# Designing a minibinder for a TetR family transcriptional regulator

The target is a TetR family transcriptional regulator from Alphaproteobacteria.

Target sequence: MTEIATRAGASIGSLYQYYPTKELIAAEVHAEYLEELDQALAGLGTESLTPAAMSDALFDTLTAFLARYPAFPTLAARRDIETSRKLASRARLEESLEQSLASTRPRLPPAVMPGLAVMVLQQIKMVVALEASGREEDRHAIDHIRTMVRRYLVPD

Starting binder: SDDEALRRLRRRLEASDNPREMYAIAQRYLEERYEEIIRRGGDSPASRAEYKRIRPEAFDILAQVLFQ

In silico complex, binder last:
């Protein structure tokens, strides 16, 4: 029991010892979401995708994530989650995105790579913010963001 | 089914007005689901992946109820 709990999620036993505030719960749930998103984005780097397929996969992954976790946009907008936690999560997502973007075949031009992961992450954050609104016009803006990124990665 | 289990979790959370109790309910749900997964398939990569998929779903329902 104890060994298995440790391997699958050691926090099960330790969490029974805490009676957290709403703010601490929000921080924990936010971390769970970002771990899931980070793993999904990093997983794309193992697939040898073309640049076009990578762009489509990034946004399809995000769309599926938002559909699966309806509370995520609300939590991502909260200001009571500690800033250092948000900065660490951003750095991890940037690293995963950089590795995945660097993994495309054919490779993206070296001149495009500086700052690319940062730019893509900002587009992801904007999509999350637009989804939180629920407005039809904001859903159209999301479609435009996807198109703009795809065209940038696959210029014709 | 998994969908029925999540609907049952939601109902239990909605019956509570105490964040401490809600958090405990979600954690107990996860413990029970983990034990069921291990009983069914042992400690395997597939079992660990299934739990990793279930865990954020439970926390999302908690977040929906707690922060709505």
């Amino acid at each position: 029991m104890t060994e298995i709990a440790t391997r699958a999620g050691a926090s099960i036993g330790s969490l029974y010892q805490y009676y957290p505030t709403k703010e601490l719960i929000a921080a924990e749930v936010h971390a769970e979401y970002l771990e899931e998103l980070d793993q999904a984005l990093a997983g794309l780097g193992t697939e040898s995708l073309t640049p076009a397929a990578m762009s489509d996969a990034l946004f399809d992954t995000l769309t599926a994530f938002l559909a699966r976790y309806p509370a995520f946009p609300t939590l991502a907008a909260r200001r009571d989650i500690e800033t250092s936690r948000k900065l660490a999560s951003r750095a991890r997502l940037e690293e995963s995105l950089e590795q995945s973007l660097a993994s495309t075949r054919p490779r993206l031009p070296p001149a495009v790579m500086p700052g690319l992961a940062v730019m893509v992450l900002q587009q992801i954050k904007m999509v999350v913010a637009l989804e939180a609104s629920g407005r039809e016009e904001d859903r159209h803006a999301i479609d435009h963001i996807r198109t703009m990124v795809r065209r940038y990665l696959v210029p014709d | 089914s998994d969908d029925e289990a999540l609907r049952r979790l939601r109902r239990r959370l909605e019956a509570s007005d105490n964040p401490r109790e809600m958090y405990a309910i979600a954690q107990r749900y996860l413990e029970e689901r983990y034990e069921e997964i291990i009983r069914r398939g042992g400690d395997s990569p597939a079992s660990r992946a299934e739990y990793k998929r279930i865990r954020p779903e439970a926390f999302d329902i908690l977040a929906q109820v707690l922060f709505q």

Everything said here about structures and binding comes from computed predictions, and none of it has been measured.

## 1. Ala15Arg and Glu57Arg

Together, the binder mutations Ala15Arg and Glu57Arg are expected to help. Position 15, in the first helix, makes no steady target contact with either side chain. In the third helix, Glu57 forms a salt bridge with the target's Arg68, whereas Arg57 lies against the target's Arg68 and Tyr69.

Trading a salt bridge for neighbouring positive charges looks unfavourable. Arginine's long, flat-ended side chain may compensate through packing, but neither mutation is tested alone. This variant becomes the incumbent, the design to beat.

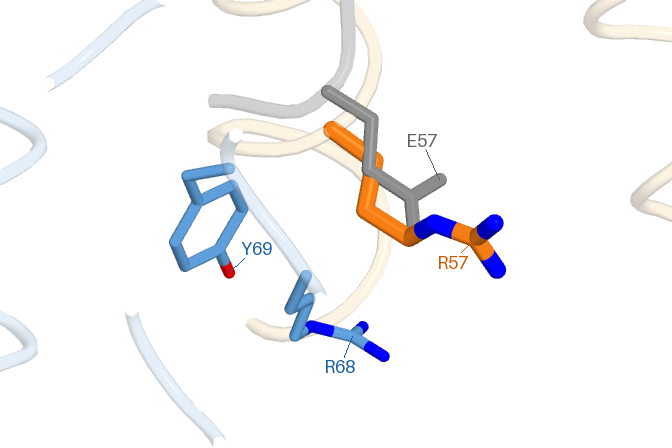
Glu57Arg beside the target's Arg68 and Tyr69, with the old side chain in gray, the new one in orange and target residues in blue. In every panel, a dashed line is a polar contact in that particular model; the text follows the consensus of the predictions, so the two can differ.

## 2. Tyr23Arg

Tyr23Arg, in the binder's second helix, is also expected to help. The tyrosine touches the target's Pro20, Ile25 and Glu28 and hydrogen bonds to that glutamate. Arginine keeps the contact with Ile25 and forms a salt bridge with Glu28. The pose shifts, bringing the binder's Phe59 against Glu28 too. A long side chain with a charged tip plausibly suits this mixed surface, and the mutation is kept.

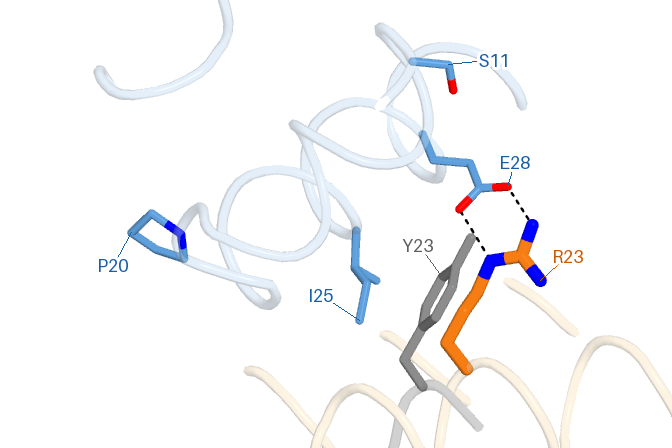
Tyr23Arg with the target's Ser11, Pro20, Ile25 and Glu28.

## 3. Arg20Ser and Phe59Leu

Combining Arg20Ser with Phe59Leu makes little difference to predicted binding. The binder's position 20 swaps a hydrogen bond to the backbone of the target's Gln17 for one to the backbone of Pro20. Leu59 still covers the target's Val29 and Glu32 but lacks phenylalanine's contact with Glu28. A smaller hydrophobic residue seems tolerable here, at least in this pairing. The incumbent stays.

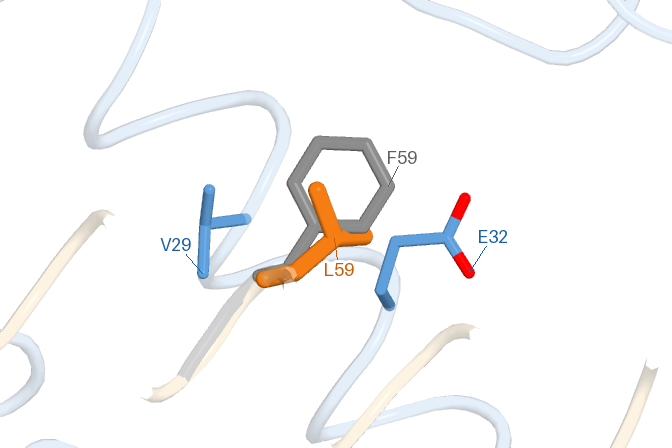
Phe59Leu near the target's Val29 and Glu32, with the old binder laid onto the new pose.

## 4. Asp60Trp

Asp60Trp is expected to hurt badly. The binder's Asp60 nestles against the target's Tyr33 and Tyr69, hydrogen bonding to Tyr33 and to the backbone of Ala71. With tryptophan, the complex cannot be placed reliably, so there are no new contacts to interpret. The likely problem is that a bulky ring cannot replace a small hydrogen bond acceptor in such a snug site. Asp60 is retained.

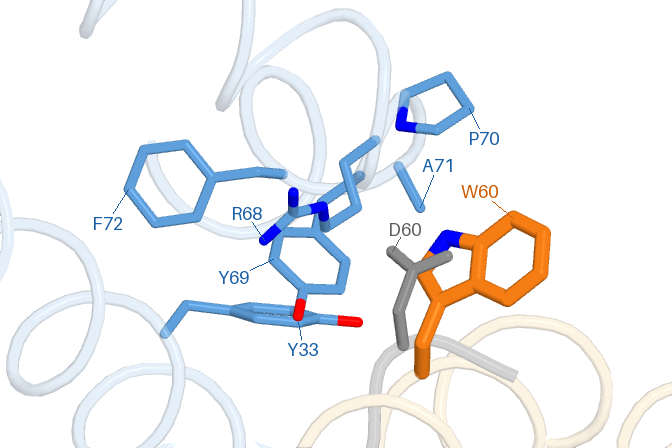
Asp60Trp among the target's Tyr33, Tyr69, Pro70 and Ala71.

## 5. Leu66Gly

With Leu66Gly, the prediction is that binding suffers heavily. Leu66, near the end of the binder's third helix, rests on the target's Ile25 and Lys22. The glycine variant has no trustworthy binding mode. Glycine removes the hydrophobic side chain and tends to destabilise helices, and either effect could be responsible. The mutation is dropped.

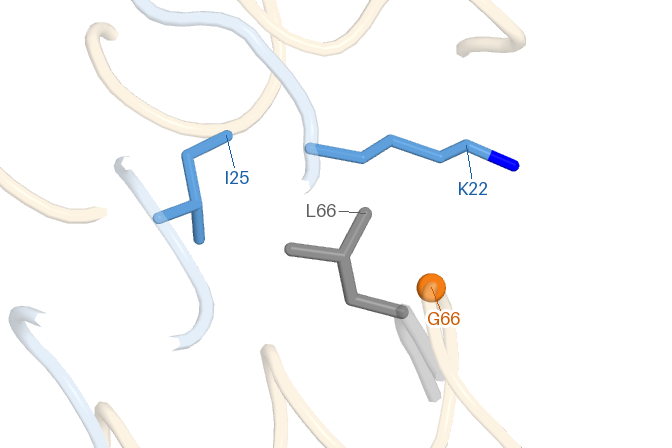
Leu66Gly next to the target's Lys22 and Ile25.

## 6. Arg57Glu and Leu62Ile

The pair Arg57Glu and Leu62Ile is expected to do serious harm. In the incumbent, Arg57 lies along the target's Arg68 and Tyr69, and Leu62 meets the target's Ile25. No dependable pose emerges for the variant, although glutamate could in principle restore the original salt bridge.

Isoleucine branches close to the backbone and may fit this helical position poorly, but the blame cannot be divided between the mutations. Neither is kept.

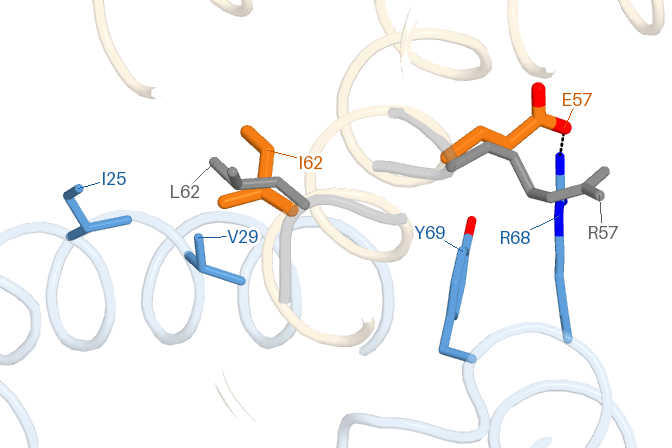
Arg57Glu and Leu62Ile with the target's Ile25, Val29, Arg68 and Tyr69.

## 7. Arg23Asn

On its own, Arg23Asn is expected to hurt a great deal. The binder gives up arginine's salt bridge to the target's Glu28 and its contact with Ile25. In a shifted pose, Asn23 instead touches the target's Leu15 and Pro20 and hydrogen bonds to the backbone of Tyr16.

The binder's Leu30, Tyr34 and Phe59 find new partners, but these evidently do not compensate. Asparagine is probably too short and polar to do arginine's job, so Arg23 stays.

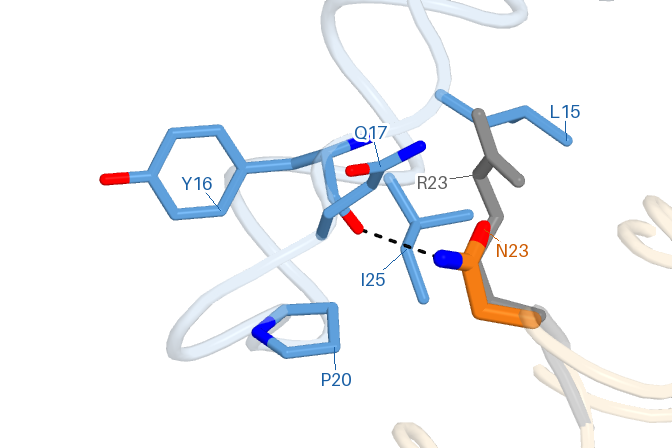
Arg23Asn near the target's Leu15, Tyr16, Pro20 and Ile25, with the old binder laid onto the new pose.

## 8. Arg23Gln, Arg57Gly and Leu62Arg

A steep loss in predicted binding follows from Arg23Gln, Arg57Gly and Leu62Arg together. The variant cannot be docked with confidence. Glutamine cannot form a salt bridge with the target's Glu28, glycine has no side chain to lay against its Arg68 and Tyr69, and Arg62 puts a charge where leucine met its Ile25. Any of these could matter, and all are discarded.

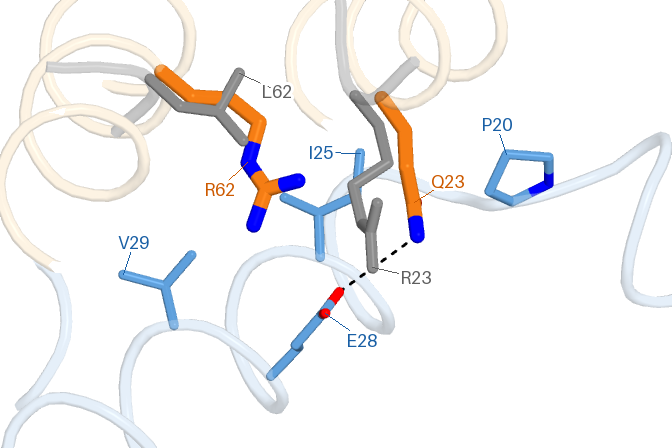
Arg23Gln and Leu62Arg with the target's Pro20, Ile25, Glu28 and Val29.

## 9. Pro56Leu

Pro56Leu, in the binder's third helix, is expected to help. Proline touches the target's Glu36 and Tyr69. Leucine keeps those contacts and extends to the target's Glu32 and Tyr33, while the binder's Ala63 comes against the target's Leu75.

Leucine probably fills the space between the tyrosine rings and the glutamates' carbon chains more fully. Removing a proline may also steady the helix. This is the new incumbent.

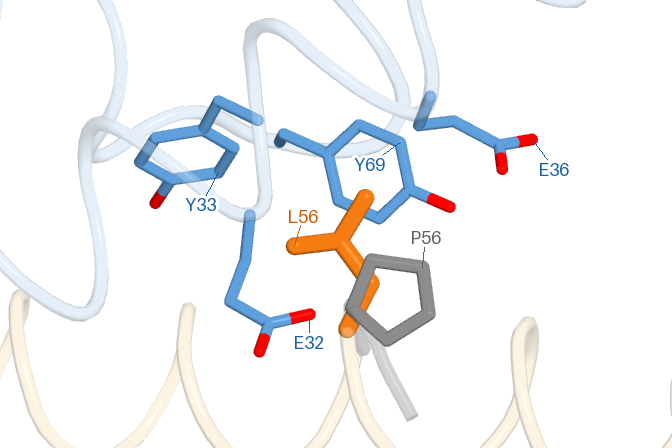
Pro56Leu among the target's Glu32, Tyr33, Glu36 and Tyr69.

## 10. Leu56Ser

At the same position, Leu56Ser is expected to hurt severely. Serine gains a hydrogen bond to the target's Glu36 and still touches Tyr69, but loses Glu32 and Tyr33. Farther along, the binder's Gln64 leaves the target's Ala71, and its Leu66 loses a backbone hydrogen bond to the target's Lys22. Despite the nearby acids, the site appears to value nonpolar bulk over a hydrogen bond. Leu56 remains.

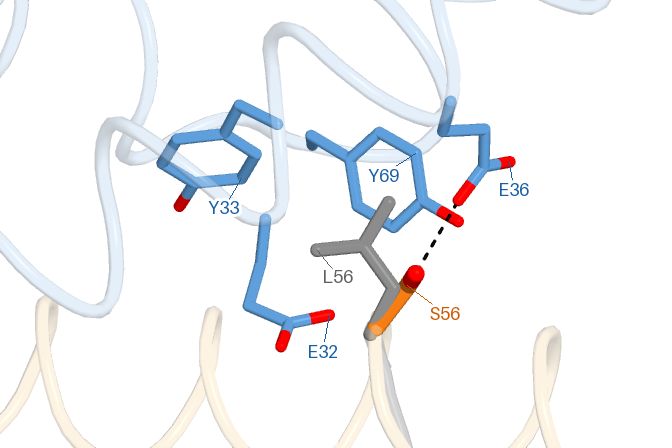
Leu56Ser with the target's Glu32, Tyr33, Glu36 and Tyr69.

## 11. Lys52Arg

Lys52Arg is expected neither to help nor to hurt appreciably. The binder's lysine only grazes the target's Glu35 and Gln39, whereas arginine forms a salt bridge with Glu36 and a hydrogen bond with Gln39. Polar contacts at an interface edge compete with water, which may be why they add so little. The incumbent is unchanged.

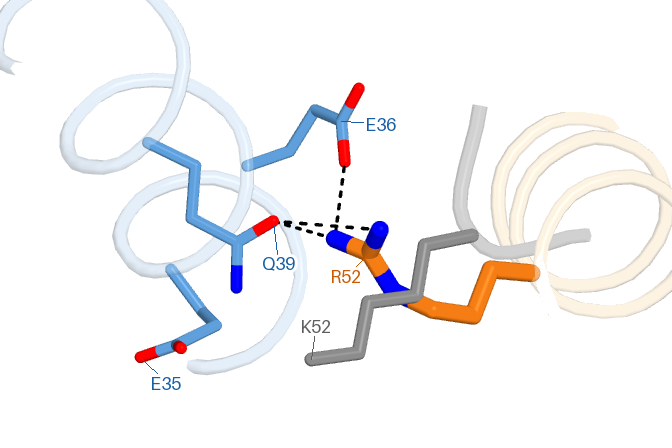
Lys52Arg near the target's Glu35, Glu36 and Gln39.

## 12. Leu56Gln and Leu66Phe

Making Leu56Gln and Leu66Phe together is expected to be very damaging, and leaves the binding mode uncertain. Glutamine brings a polar group to the patch around the target's Tyr33 and Tyr69, echoing the serine variant. Phenylalanine may be too bulky beside the target's Lys22 and Ile25, though this pairing cannot establish that. Both leucines stay.

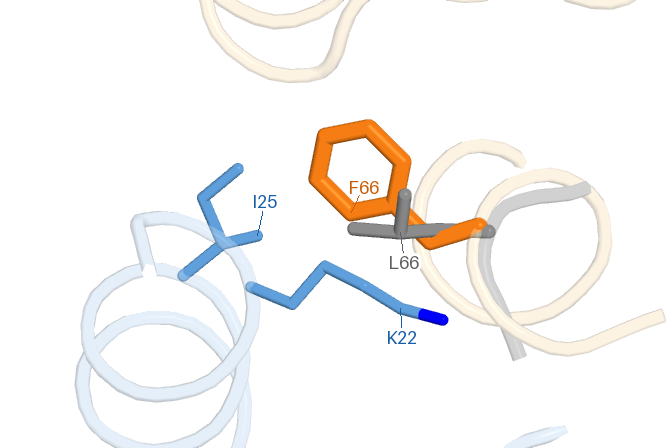
Leu66Phe beside the target's Lys22 and Ile25, with the variant laid onto the earlier design's pose.

## 13. Arg20Gly, Arg53Thr and Phe67Tyr

As a set, Arg20Gly, Arg53Thr and Phe67Tyr are expected to help. The binder's position 20 only skims the target before and after, and position 53 goes from brushing the target's Tyr69 to having no steady contact. Tyr67 preserves phenylalanine's contacts with the target's Lys22, Ala26, Leu75 and Arg78, and adds a hydrogen bond to Arg78.

That bond is a tempting explanation, but removing the arginines could also contribute. All three mutations are carried forward.

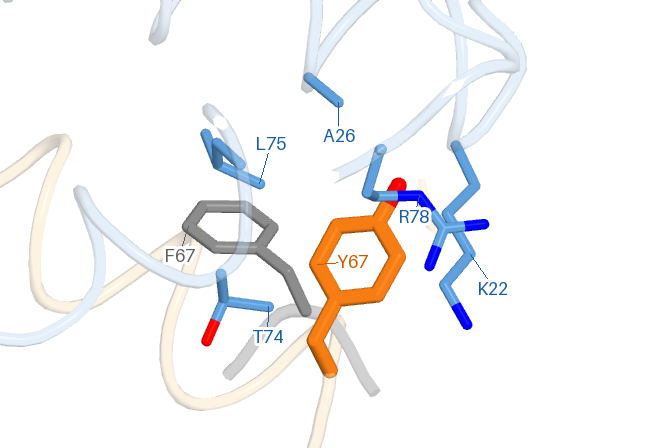
Phe67Tyr with the target's Lys22, Ala26, Leu75 and Arg78.

## 14. Leu56Met

Leu56Met is expected to hurt, though less drastically than serine. Methionine touches the same target residues as leucine: Glu32, Tyr33, Glu36 and Tyr69. Nearby, the binder's Phe59 loses contact with the target's Glu28, and its Asp60 with the target's Pro70. Leucine's branched, less flexible shape may seat the helix better, so hydrophobicity alone seems insufficient. The incumbent keeps Leu56.

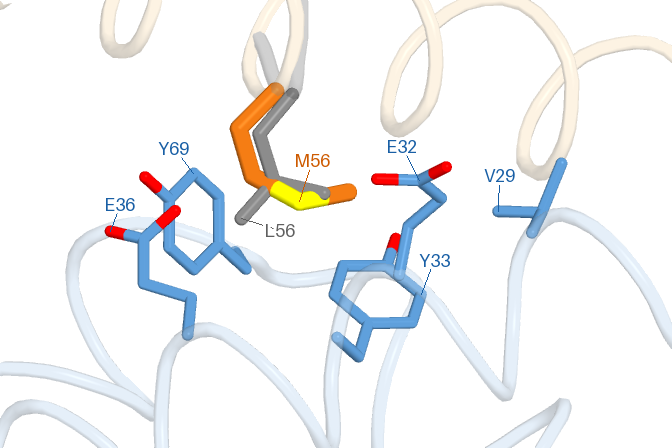
Leu56Met among the target's Glu32, Tyr33, Glu36 and Tyr69.

## 15. Asn18Asp, Lys52Arg and Ala63Ile

Predicted binding is essentially unchanged by Asn18Asp, Lys52Arg and Ala63Ile. Position 18, in a binder loop, has no steady target contact either way, and Arg52 again pairs with the target's Glu36. Where Ala63 touches only the target's Leu75, isoleucine also reaches Ala26, Val29 and Ala71.

Meanwhile, the binder's Tyr67 loses its contact with Leu75 and its hydrogen bond to the target's Arg78. The gains and losses may cancel, and the mutations are not adopted.

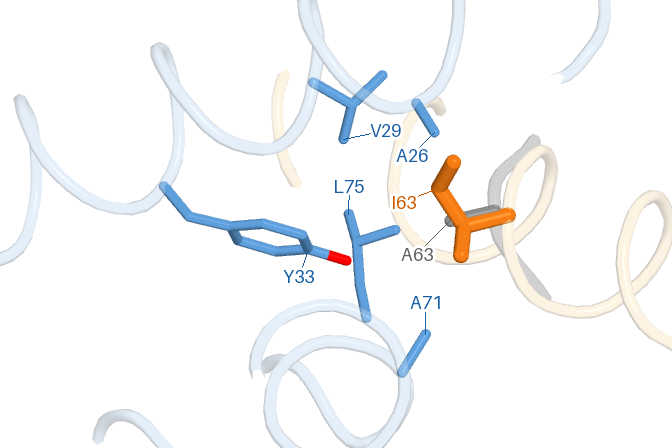
Ala63Ile with the target's Ala26, Val29, Ala71 and Leu75.

## 16. Pro19Phe, Arg23Met and Glu35Tyr

No clear help or harm is expected from Pro19Phe, Arg23Met and Glu35Tyr. The binder's Pro19 touches only the target's Lys22, while Phe19 also spreads over Tyr16, Pro20, Thr21 and Ile25. Met23 gives up the salt bridge to the target's Glu28 and lies against Leu15, Tyr16 and Ile25. The binder's position 35 loses a faint contact with the target's Thr6.

New hydrophobic packing may offset the lost charge pair, so that salt bridge does not appear indispensable. The incumbent stands.

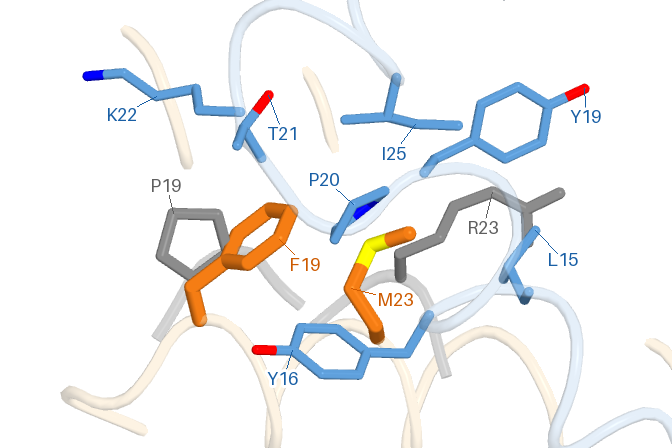
Pro19Phe and Arg23Met with the target's Leu15, Tyr16, Pro20, Lys22 and Ile25.

## What the target wants from a binder

The best design is variant 13, which carries Ala15Arg, Arg20Gly, Tyr23Arg, Arg53Thr, Pro56Leu, Glu57Arg and Phe67Tyr. It is predicted to bind far better than the starting binder, with a confidently modelled interface.

Final binder: SDDEALRRLRRRLERSDNPGEMRAIAQRYLEERYEEIIRRGGDSPASRAEYKTIRLRAFDILAQVLYQ

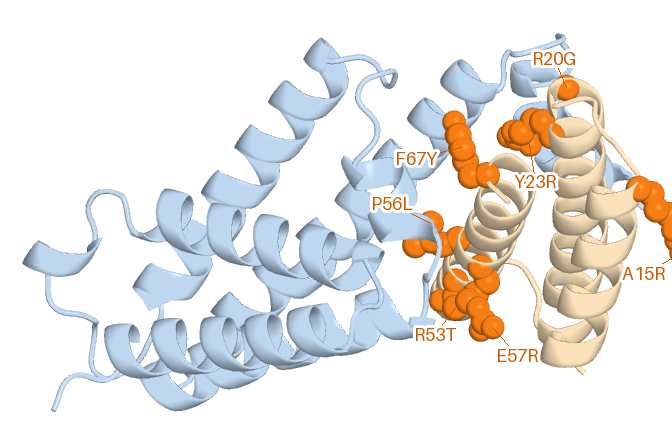
The final complex, with the target in pale blue, the binder in pale orange and side chains that differ from the start as orange spheres.

The binder's third helix carries most of the interface. There the predictions favour leucine at 56, against the target's Tyr33 and Tyr69, and aspartate at 60, hydrogen bonded to Tyr33 and the Ala71 backbone. They also favour leucine at 66, against the target's Lys22 and Ile25. Hydrophobic residues at 59 and 62 cover the target's Val29 and Ile25, and an aromatic ring at 67 meets its Leu75 and Arg78. The binder's Arg55, never varied, pairs with the target's Glu32. Arg57 and Tyr67 belong to favoured combinations but are untested alone.

On the second helix, the predictions favour a long side chain at 23 that reaches the target's Ile25. Arginine also pairs with the target's Glu28, while methionine holds level in a combination that includes Phe19.

The predictions argue against serine or methionine at 56, tryptophan at 60, glycine at 66 and asparagine at 23. Both changes at 62 occur in poorly performing combinations, so leucine is the cautious choice. Extra contacts from Arg52, or from Ile63 in the combination tried, bring no clear predicted gain.